A protein surface that mixes nonpolar and charged side chains poses an awkward problem: a binder must cover the greasy parts while compensating any polar groups that it takes away from water. The target here, a bacterial protein of the retroviral aspartyl protease family, offered such a surface, built largely from strands and loops.

Target sequence: MEGTATSELHMFRKVLPRPPEMGRLLVNVTVSNATDPSMTLDCEALVDTGASHLVLPAAWKPRLGKLETVRILYPETATQETVRGEICGPIRLEVEGFGPIFTEVMFINMHPTDGRYEPMLGYTPLEQIPVTVDMARHRLVEVAADLR

Starting design, a 70-residue minibinder: QHLRNRQFRFRIRGLNLAVVVQPREDGSAKIFAFRVDPDGKTEPLFVREAPDARRLSRRVVRRLVARELR

In silico complex, binder last:
Amino acid sequence: MEGTATSELHMFRKVLPRPPEMGRLLVNVTVSNATDPSMTLDCEALVDTGASHLVLPAAWKPRLGKLETVRILYPETATQETVRGEICGPIRLEVEGFGPIFTEVMFINMHPTDGRYEPMLGYTPLEQIPVTVDMARHRLVEVAADLR
Amino acid sequence: QHLRNRQFRFRIRGLNLAVVVQPREDGSAKIFAFRVDPDGKTEPLFVREAPDARRLSRRVVRRLVARELR
């Protein structure tokens, strides 16, 4: 619908890198199929508020068993390459140190580097926990529920 | 198209429940219900379909779930 708006967001993220003094924030997560909890995986995910969803390699989808497909998207990368994103759920997500949530996962075809994929933890699950990124302490911090 | 997944928490007949409403592209929705234990573990209870996701307010969802628990 609005390819221009999507392209601008990708360019904006590419042009404005994370502040150097913060580095990369990696968190341990457990992901399971909400309707078949025996189907689970653990991984380290890069916190990336430029992404909307929990993003996992498509190669890992079978490890979570049968998941309902919610939507198929074809987002463009910063190099204007179209990739297929499959949004599935519900999944149960537990970020180490915080309570579990139900959310959706986007599977994309990731190319591993040295046999390692880089899953991403985007802003929707961060809001659902809820947590925010504490840049000074290089960690996630639970957001207070009652604001006065 | 404007519909997103929604989650509700209910307490019905002594059970703590998490309910996920998953809209589908054809305008319908799937409704997933889970029991939540005091330690936070979850157990799937049932899945139901609704023909029109736009009609699934919190109150409608609660009523549907309560009916399924009888």
């Amino acid at each position: 619908m609005e390819g221009t708006a999507t392209s601008e967001l990708h360019m904006f993220r590419k042009v404005l890198p994370r502040p150097p003094e913060m580095g990369r924030l990696l968190v341990n997560v457990t992901v399971s199929n909400a309707t078949d909890p025996s189907m689970t995986l653990d991984c380290e995910a890069l916190v990336d508020t430029g992404a909307s969803h929990l993003v996992l390699p498509a190669a890992w989808k079978p490890r979570l068993g049968k998941l309902e497909t919610v939507r198929i998207l074809y987002p463009e990368t910063a190099t204007q390459e179209t990739v297929r994103g499959e949004i599935c759920g519900p999944i149960r997500l537990e970020v180490e140190g915080f309570g579990p949530i139900f959310t959706e996962v986007m599977f994309i075809n990731m190319h591993p580097t040295d046999g390692r994929y880089e899953p991403m933890l985007g802003y929707t699950p961060l809001e659902q926990i809820p947590v925010t990124v504490d840049m000074a302490r290089h960690r996630l911090v639970e957001v207070a529920a009652d604001l006065r | 198209q404007h519909l997103r997944n929604r989650q509700f928490r209910f307490r019905i007949r002594g059970l703590n429940l998490a309910v996920v409403v998953q809209p589908r592209e054809d305008g319908s929705a799937k409704i997933f219900a889970f029991r939540v234990d005091p330690d936070g573990k979850t157990e799937p209870l049932f899945v139901r379909e609704a023909p029109d996701a736009r009609r699934l307010s919190r109150r409608v969802v609660r009523r549907l779930v309560a009916r399924e628990l009888r």

All structures and outcomes here were computed, with no affinity measured. Each mutant was made from, and compared with, the best design up to that point, called the parent.

The first substitution was Phe34→Leu, in the binder's third strand, where the phenyl ring lay against target Ala34, Thr35 and Phe102. With it present, the binder's hold was predicted to loosen. Leucine reached only Phe102, which suggested that the larger ring was needed to span the gap between that target residue and the nearby loop. The starting design remained the parent.

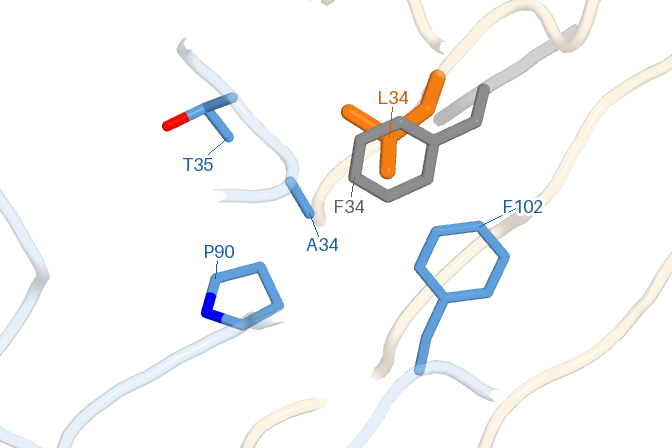
Phe34→Leu, with the old side chain in gray, the new one in orange, and target Ala34, Thr35, Pro90 and Phe102 in blue. These views use one predicted model apiece and draw its polar contacts as dashes; the text counts only contacts that most of the models share.

Gln7→Tyr changed a first-strand residue that rested on target Phe102 and hydrogen-bonded to its backbone. In this mutant, the modelled hold on the target was far weaker. The binder could not be placed reliably, so there were no new contacts to read. The bulky ring may not have fitted beside Phe102, and the substitution was dropped.

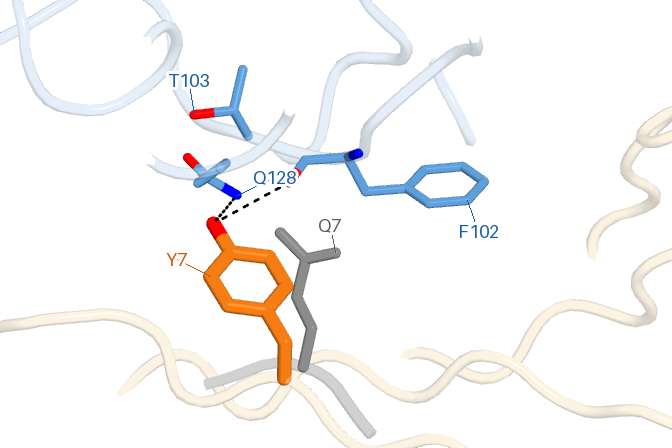
Gln7→Tyr, with target Phe102, Thr103 and Gln128.

Gln7→Val replaced the same glutamine, with its packing and hydrogen bond at target Phe102. Predicted binding under this substitution was improved, and the mutant became the parent. Valine still lay against Phe102, although the backbone hydrogen bond was gone, as was one between binder Asn5 and target Glu104. A compact, β-branched side chain suits a strand, and its nonpolar contact probably outweighed hydrogen bonds for which water also competes.

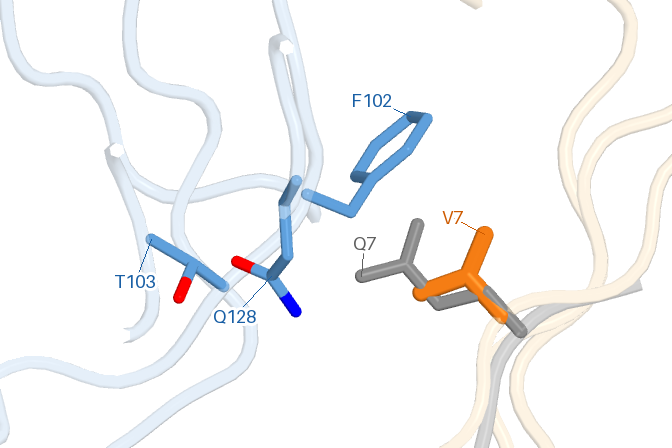
Gln7→Val, with target Phe102, Thr103 and Gln128.

Phe32→Ile altered a third-strand ring that touched target Thr35, Glu68 and Pro90. In this mutant, the computed association was much weaker than in the parent, which was retained. No dependable binding arrangement emerged. Aromatic faces stack well on proline, so the loss of a flat ring against Pro90 was a plausible cause.

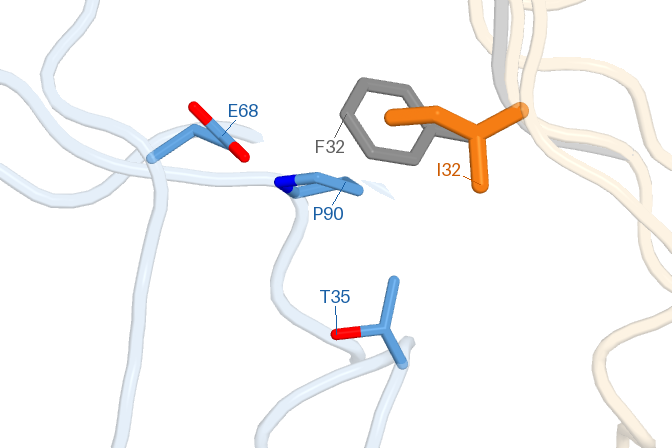
Phe32→Ile, laid onto the parent's pose, with target Thr35, Glu68 and Pro90.

Asn5→Leu fell in a loop near the binder's amino terminus, where asparagine now leaned on target Glu104 without a hydrogen bond. With leucine present, the hold was predicted to tighten. The new side chain contacted both Thr103 and Glu104 of the target, and it likely helped by exchanging a polar amide for broader nonpolar packing. The substitution joined Val7 in the new parent.

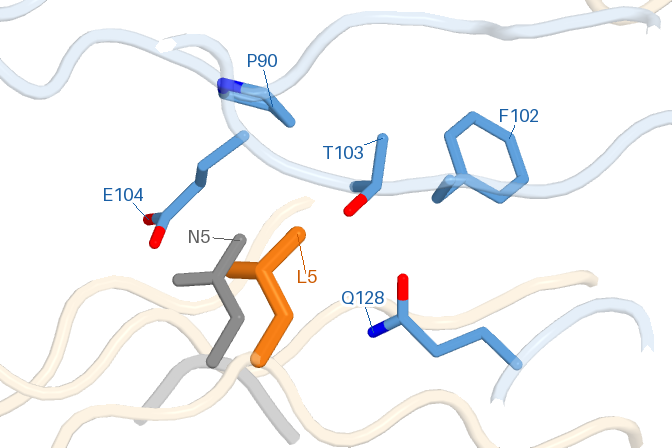
Asn5→Leu, with target Pro90, Phe102, Thr103, Glu104 and Gln128.

Phe32→Tyr added a hydroxyl to the ring that, in this parent, sat on target Thr35 and Pro90. The mutant's modelled hold was essentially unchanged. Tyrosine made the same contacts, supporting the idea that the aromatic ring was what mattered here. The parent kept its phenylalanine.

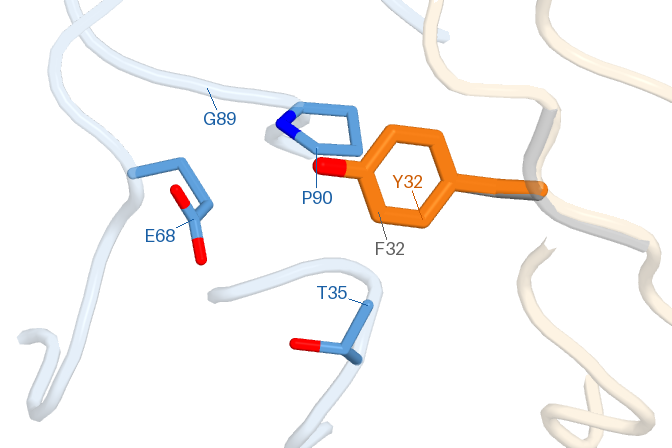
Phe32→Tyr, with target Thr35, Glu68, Gly89 and Pro90.

Phe10→Trp enlarged a first-strand residue that had no consistent contact with the target. Predicted binding was preserved at about the parent's level. Tryptophan found no regular partner either, so the position probably lay outside the interface. The change was not carried forward.

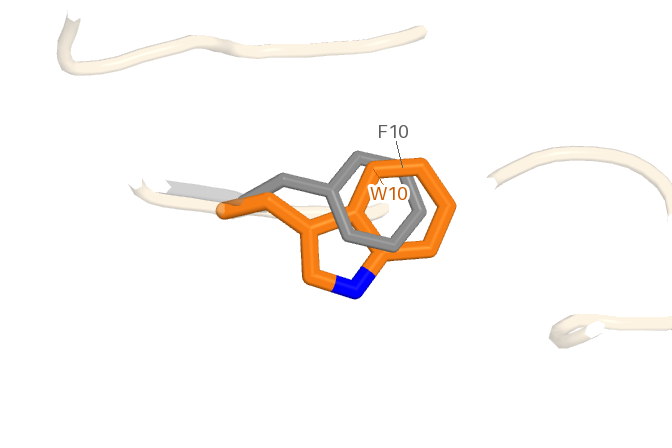
Phe10→Trp, with no target residue near enough to be drawn.

Pro44→Leu replaced a fourth-strand residue that lay against target Thr35 and Pro37. In this mutant, the computed association was about as strong as in the parent, which stayed in place. Leucine kept Thr35 but not Pro37, and binder Thr42 came away from target Phe102. Those contacts apparently counted for little, or leucine made up for them.

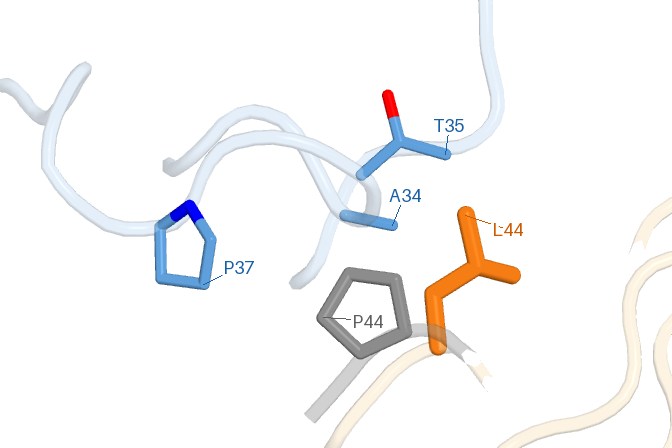
Pro44→Leu, with target Ala34, Thr35 and Pro37.

Pro44→Arg put a positive charge where proline met target Thr35 and Pro37. With arginine present, the hold was predicted to loosen sharply, so proline stayed. Arginine kept and lost the same contacts as leucine, and the contacts therefore did not explain the difference. One possibility was the cost of partly shielding a charge from water without giving it a partner.

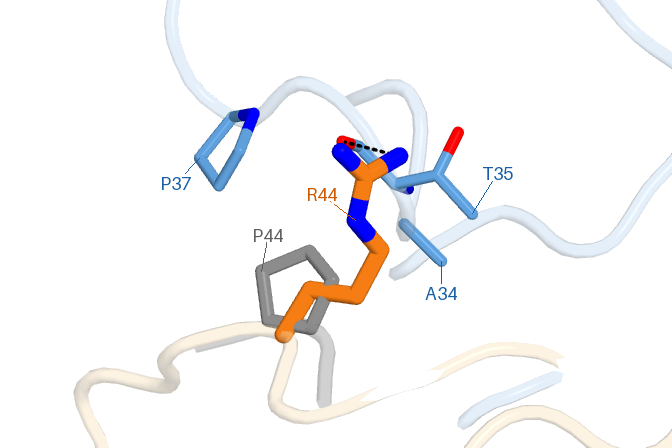
Pro44→Arg, with target Ala34, Thr35 and Pro37.

Lys30→Asn changed a third-strand lysine that lay along target Glu68 and formed a salt bridge with it. In this mutant, the modelled hold was stronger, and Asn30 joined Leu5 and Val7 in the parent. Asparagine hydrogen-bonded to Glu68, while target Val70 gained packing from binder Arg24 and a backbone-to-backbone hydrogen bond from binder Glu25. The shorter side chain may have let this edge of the binder settle closer. That seemed to outweigh two apparent costs: binder Arg9 approached the like charge of target Arg92, and binder Pro44 left target Pro37.

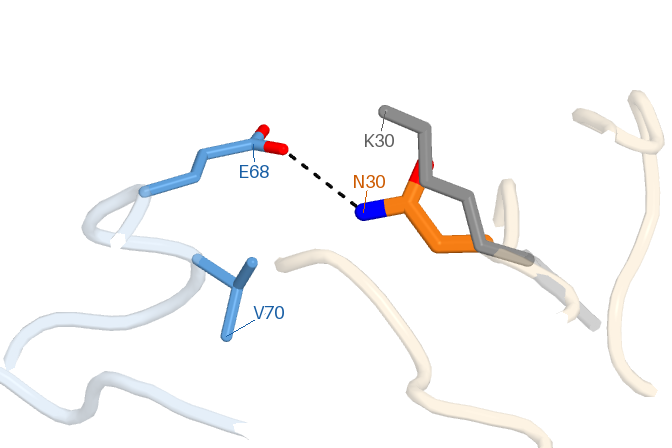
Lys30→Asn, with target Glu68 and Val70.

Leu5→Ser placed a small polar residue where leucine covered target Thr103 and Glu104. Predicted binding was severely impaired, and leucine was kept. Serine hydrogen-bonded to Glu104 but lacked the packing. Among other shifts, binder Gln22 lost its own hydrogen bond to Glu104, and binder Arg4 its salt bridge with target Glu127. New contacts from binder His2 to target Arg71 and binder Pro44 to target Pro37 did not compensate, suggesting that leucine helped to anchor the loop.

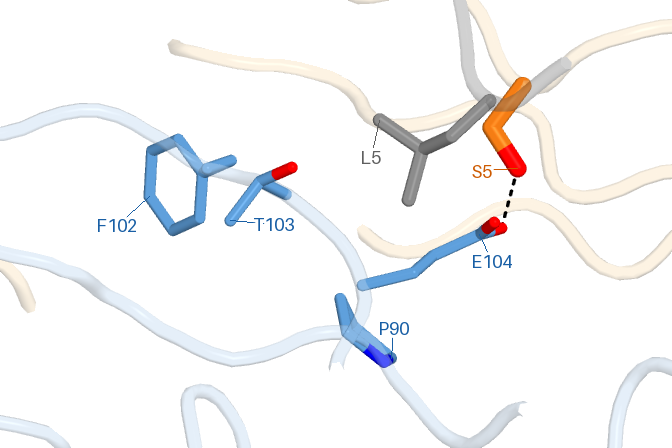
Leu5→Ser, with target Pro90, Phe102, Thr103 and Glu104.

Ala18→Trp introduced a large ring in the second strand, where a methyl group had touched target Phe102. The computed association was weaker than in the parent, which was retained. Tryptophan reached target Pro100 as well as Phe102, but binder Val7 lost its contact with Phe102. The extra bulk probably gained one contact by displacing a more useful one.

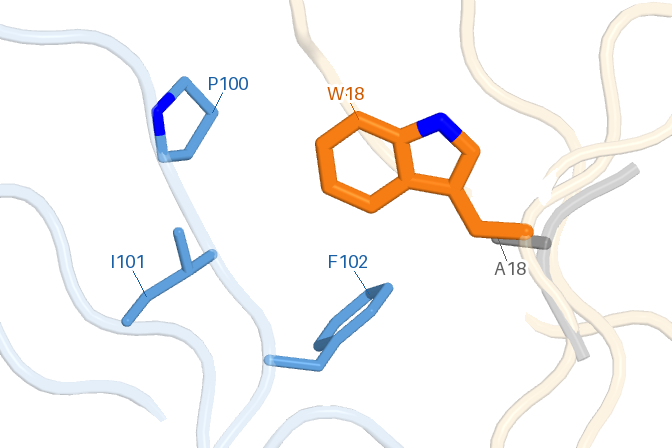
Ala18→Trp, with target Pro100, Ile101 and Phe102.

Leu5→Gln exchanged the leucine on target Thr103 and Glu104 for an amide of similar size. With glutamine present, the hold was predicted to loosen greatly, and the parent stood. The mutant had no trustworthy docked position. Read alongside asparagine and serine, it suggested that this position needed nonpolar character as well as volume.

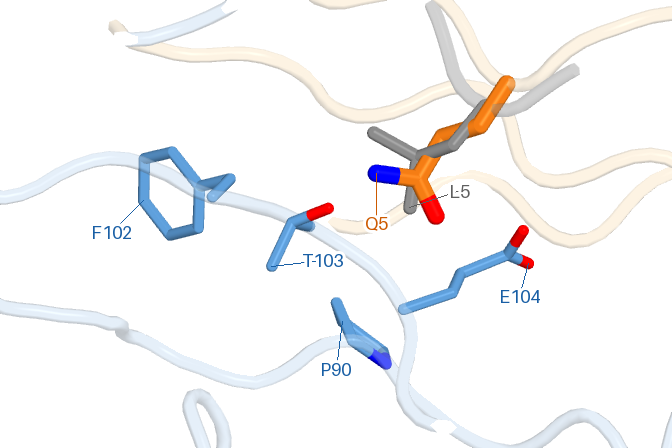
Leu5→Gln, laid onto the parent's pose, with target Pro90, Phe102, Thr103 and Glu104.

Leu5→Tyr put an aromatic ring in place of that same leucine on target Thr103 and Glu104. The mutant's modelled hold was far weaker, and it was set aside. Tyrosine touched target Phe102, Thr103 and Glu104 and hydrogen-bonded to the Thr103 backbone, while binder Gln22 lost its hydrogen bond to Glu104. These contacts hardly explained so large a decline, though the rigid ring may have shifted the binder's seating.

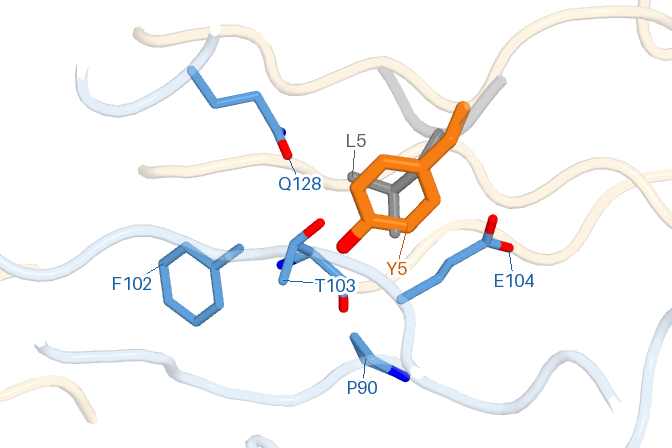
Leu5→Tyr, with target Pro90, Phe102, Thr103, Glu104 and Gln128.

Pro23→His changed a second-strand proline whose backbone hydrogen-bonded to target Arg71. Predicted binding was impaired, so proline was kept. Histidine only grazed target Val70, and binder Gln22, Arg24 and Glu25 lost contacts with target Glu104, Val70 and Arg71, respectively. Proline's restricted backbone had probably held this whole stretch in shape.

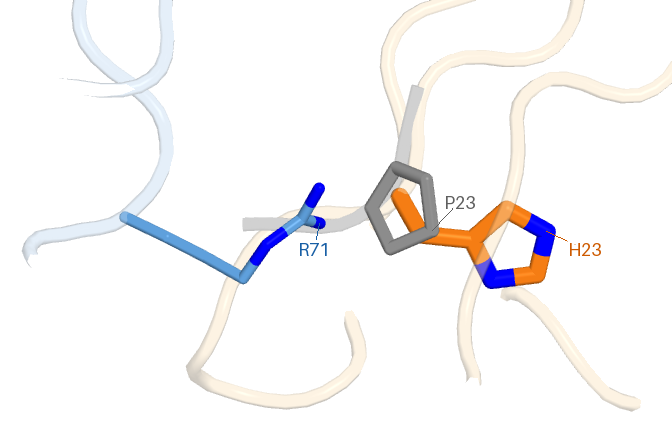
Pro23→His, with target Arg71.

Val7→Met lengthened the side chain that rested on target Phe102. In this mutant, the computed association was much weaker than in the parent, and valine stayed. Methionine scarcely brushed Phe102. Binder His2 gained a contact with target Arg71, but binder Gln22 and Arg24 lost theirs with target Glu104 and Val70. As with glutamine and tyrosine, a longer side chain seemed to fit less well than a short, branched one.

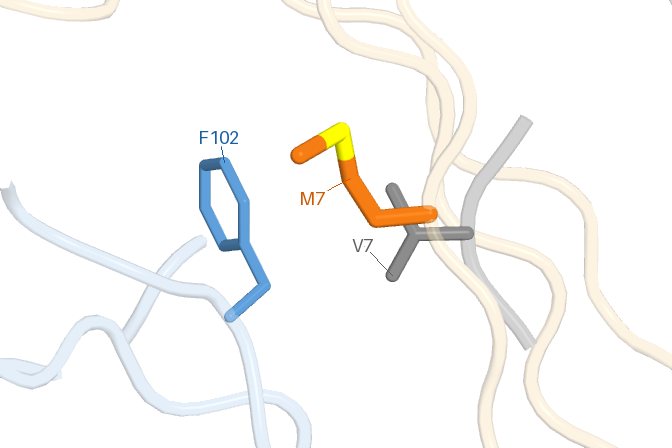
Val7→Met, with target Phe102.

The best design overall carried Asn5→Leu + Gln7→Val + Lys30→Asn. It was predicted to bind far better than the starting design, and its interface was modelled with confidence.

Final sequence: QHLRLRVFRFRIRGLNLAVVVQPREDGSANIFAFRVDPDGKTEPLFVREAPDARRLSRRVVRRLVARELR

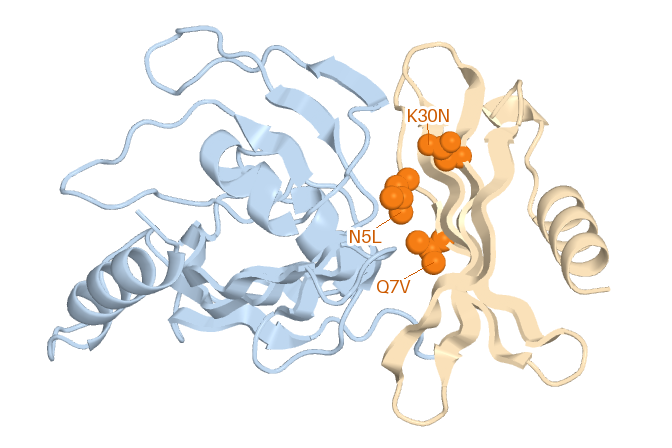
The final complex, with the target in pale blue, the binder in pale orange, and the side chains changed by Asn5→Leu + Gln7→Val + Lys30→Asn as orange spheres.

The predictions favored a binder that surrounded target Phe102 with closely fitted side chains, supplied here by Val7, Ala18, Val20, Phe34 and Thr42. They preferred a short, branched residue at binder position 7, a small one at 18, and aromatic rings at 32 and 34, with phenylalanine or tyrosine serving at 32 against target Pro90. Binder position 5 did best with leucine, nonpolar and of medium size, over target Thr103 and Glu104. Along the polar edge, the preference was for asparagine at binder position 30, facing target Glu68, and proline at 23, within the stretch that met target Val70 and Arg71.

The predictions disfavored long or bulky side chains at binder positions 7 and 18, polar residues or tyrosine at 5, loss of either ring at 32 or 34, histidine at 23, and arginine at 44. Around target Phe102, they rewarded a snug nonpolar fit more than an added hydrogen bond or a larger side chain.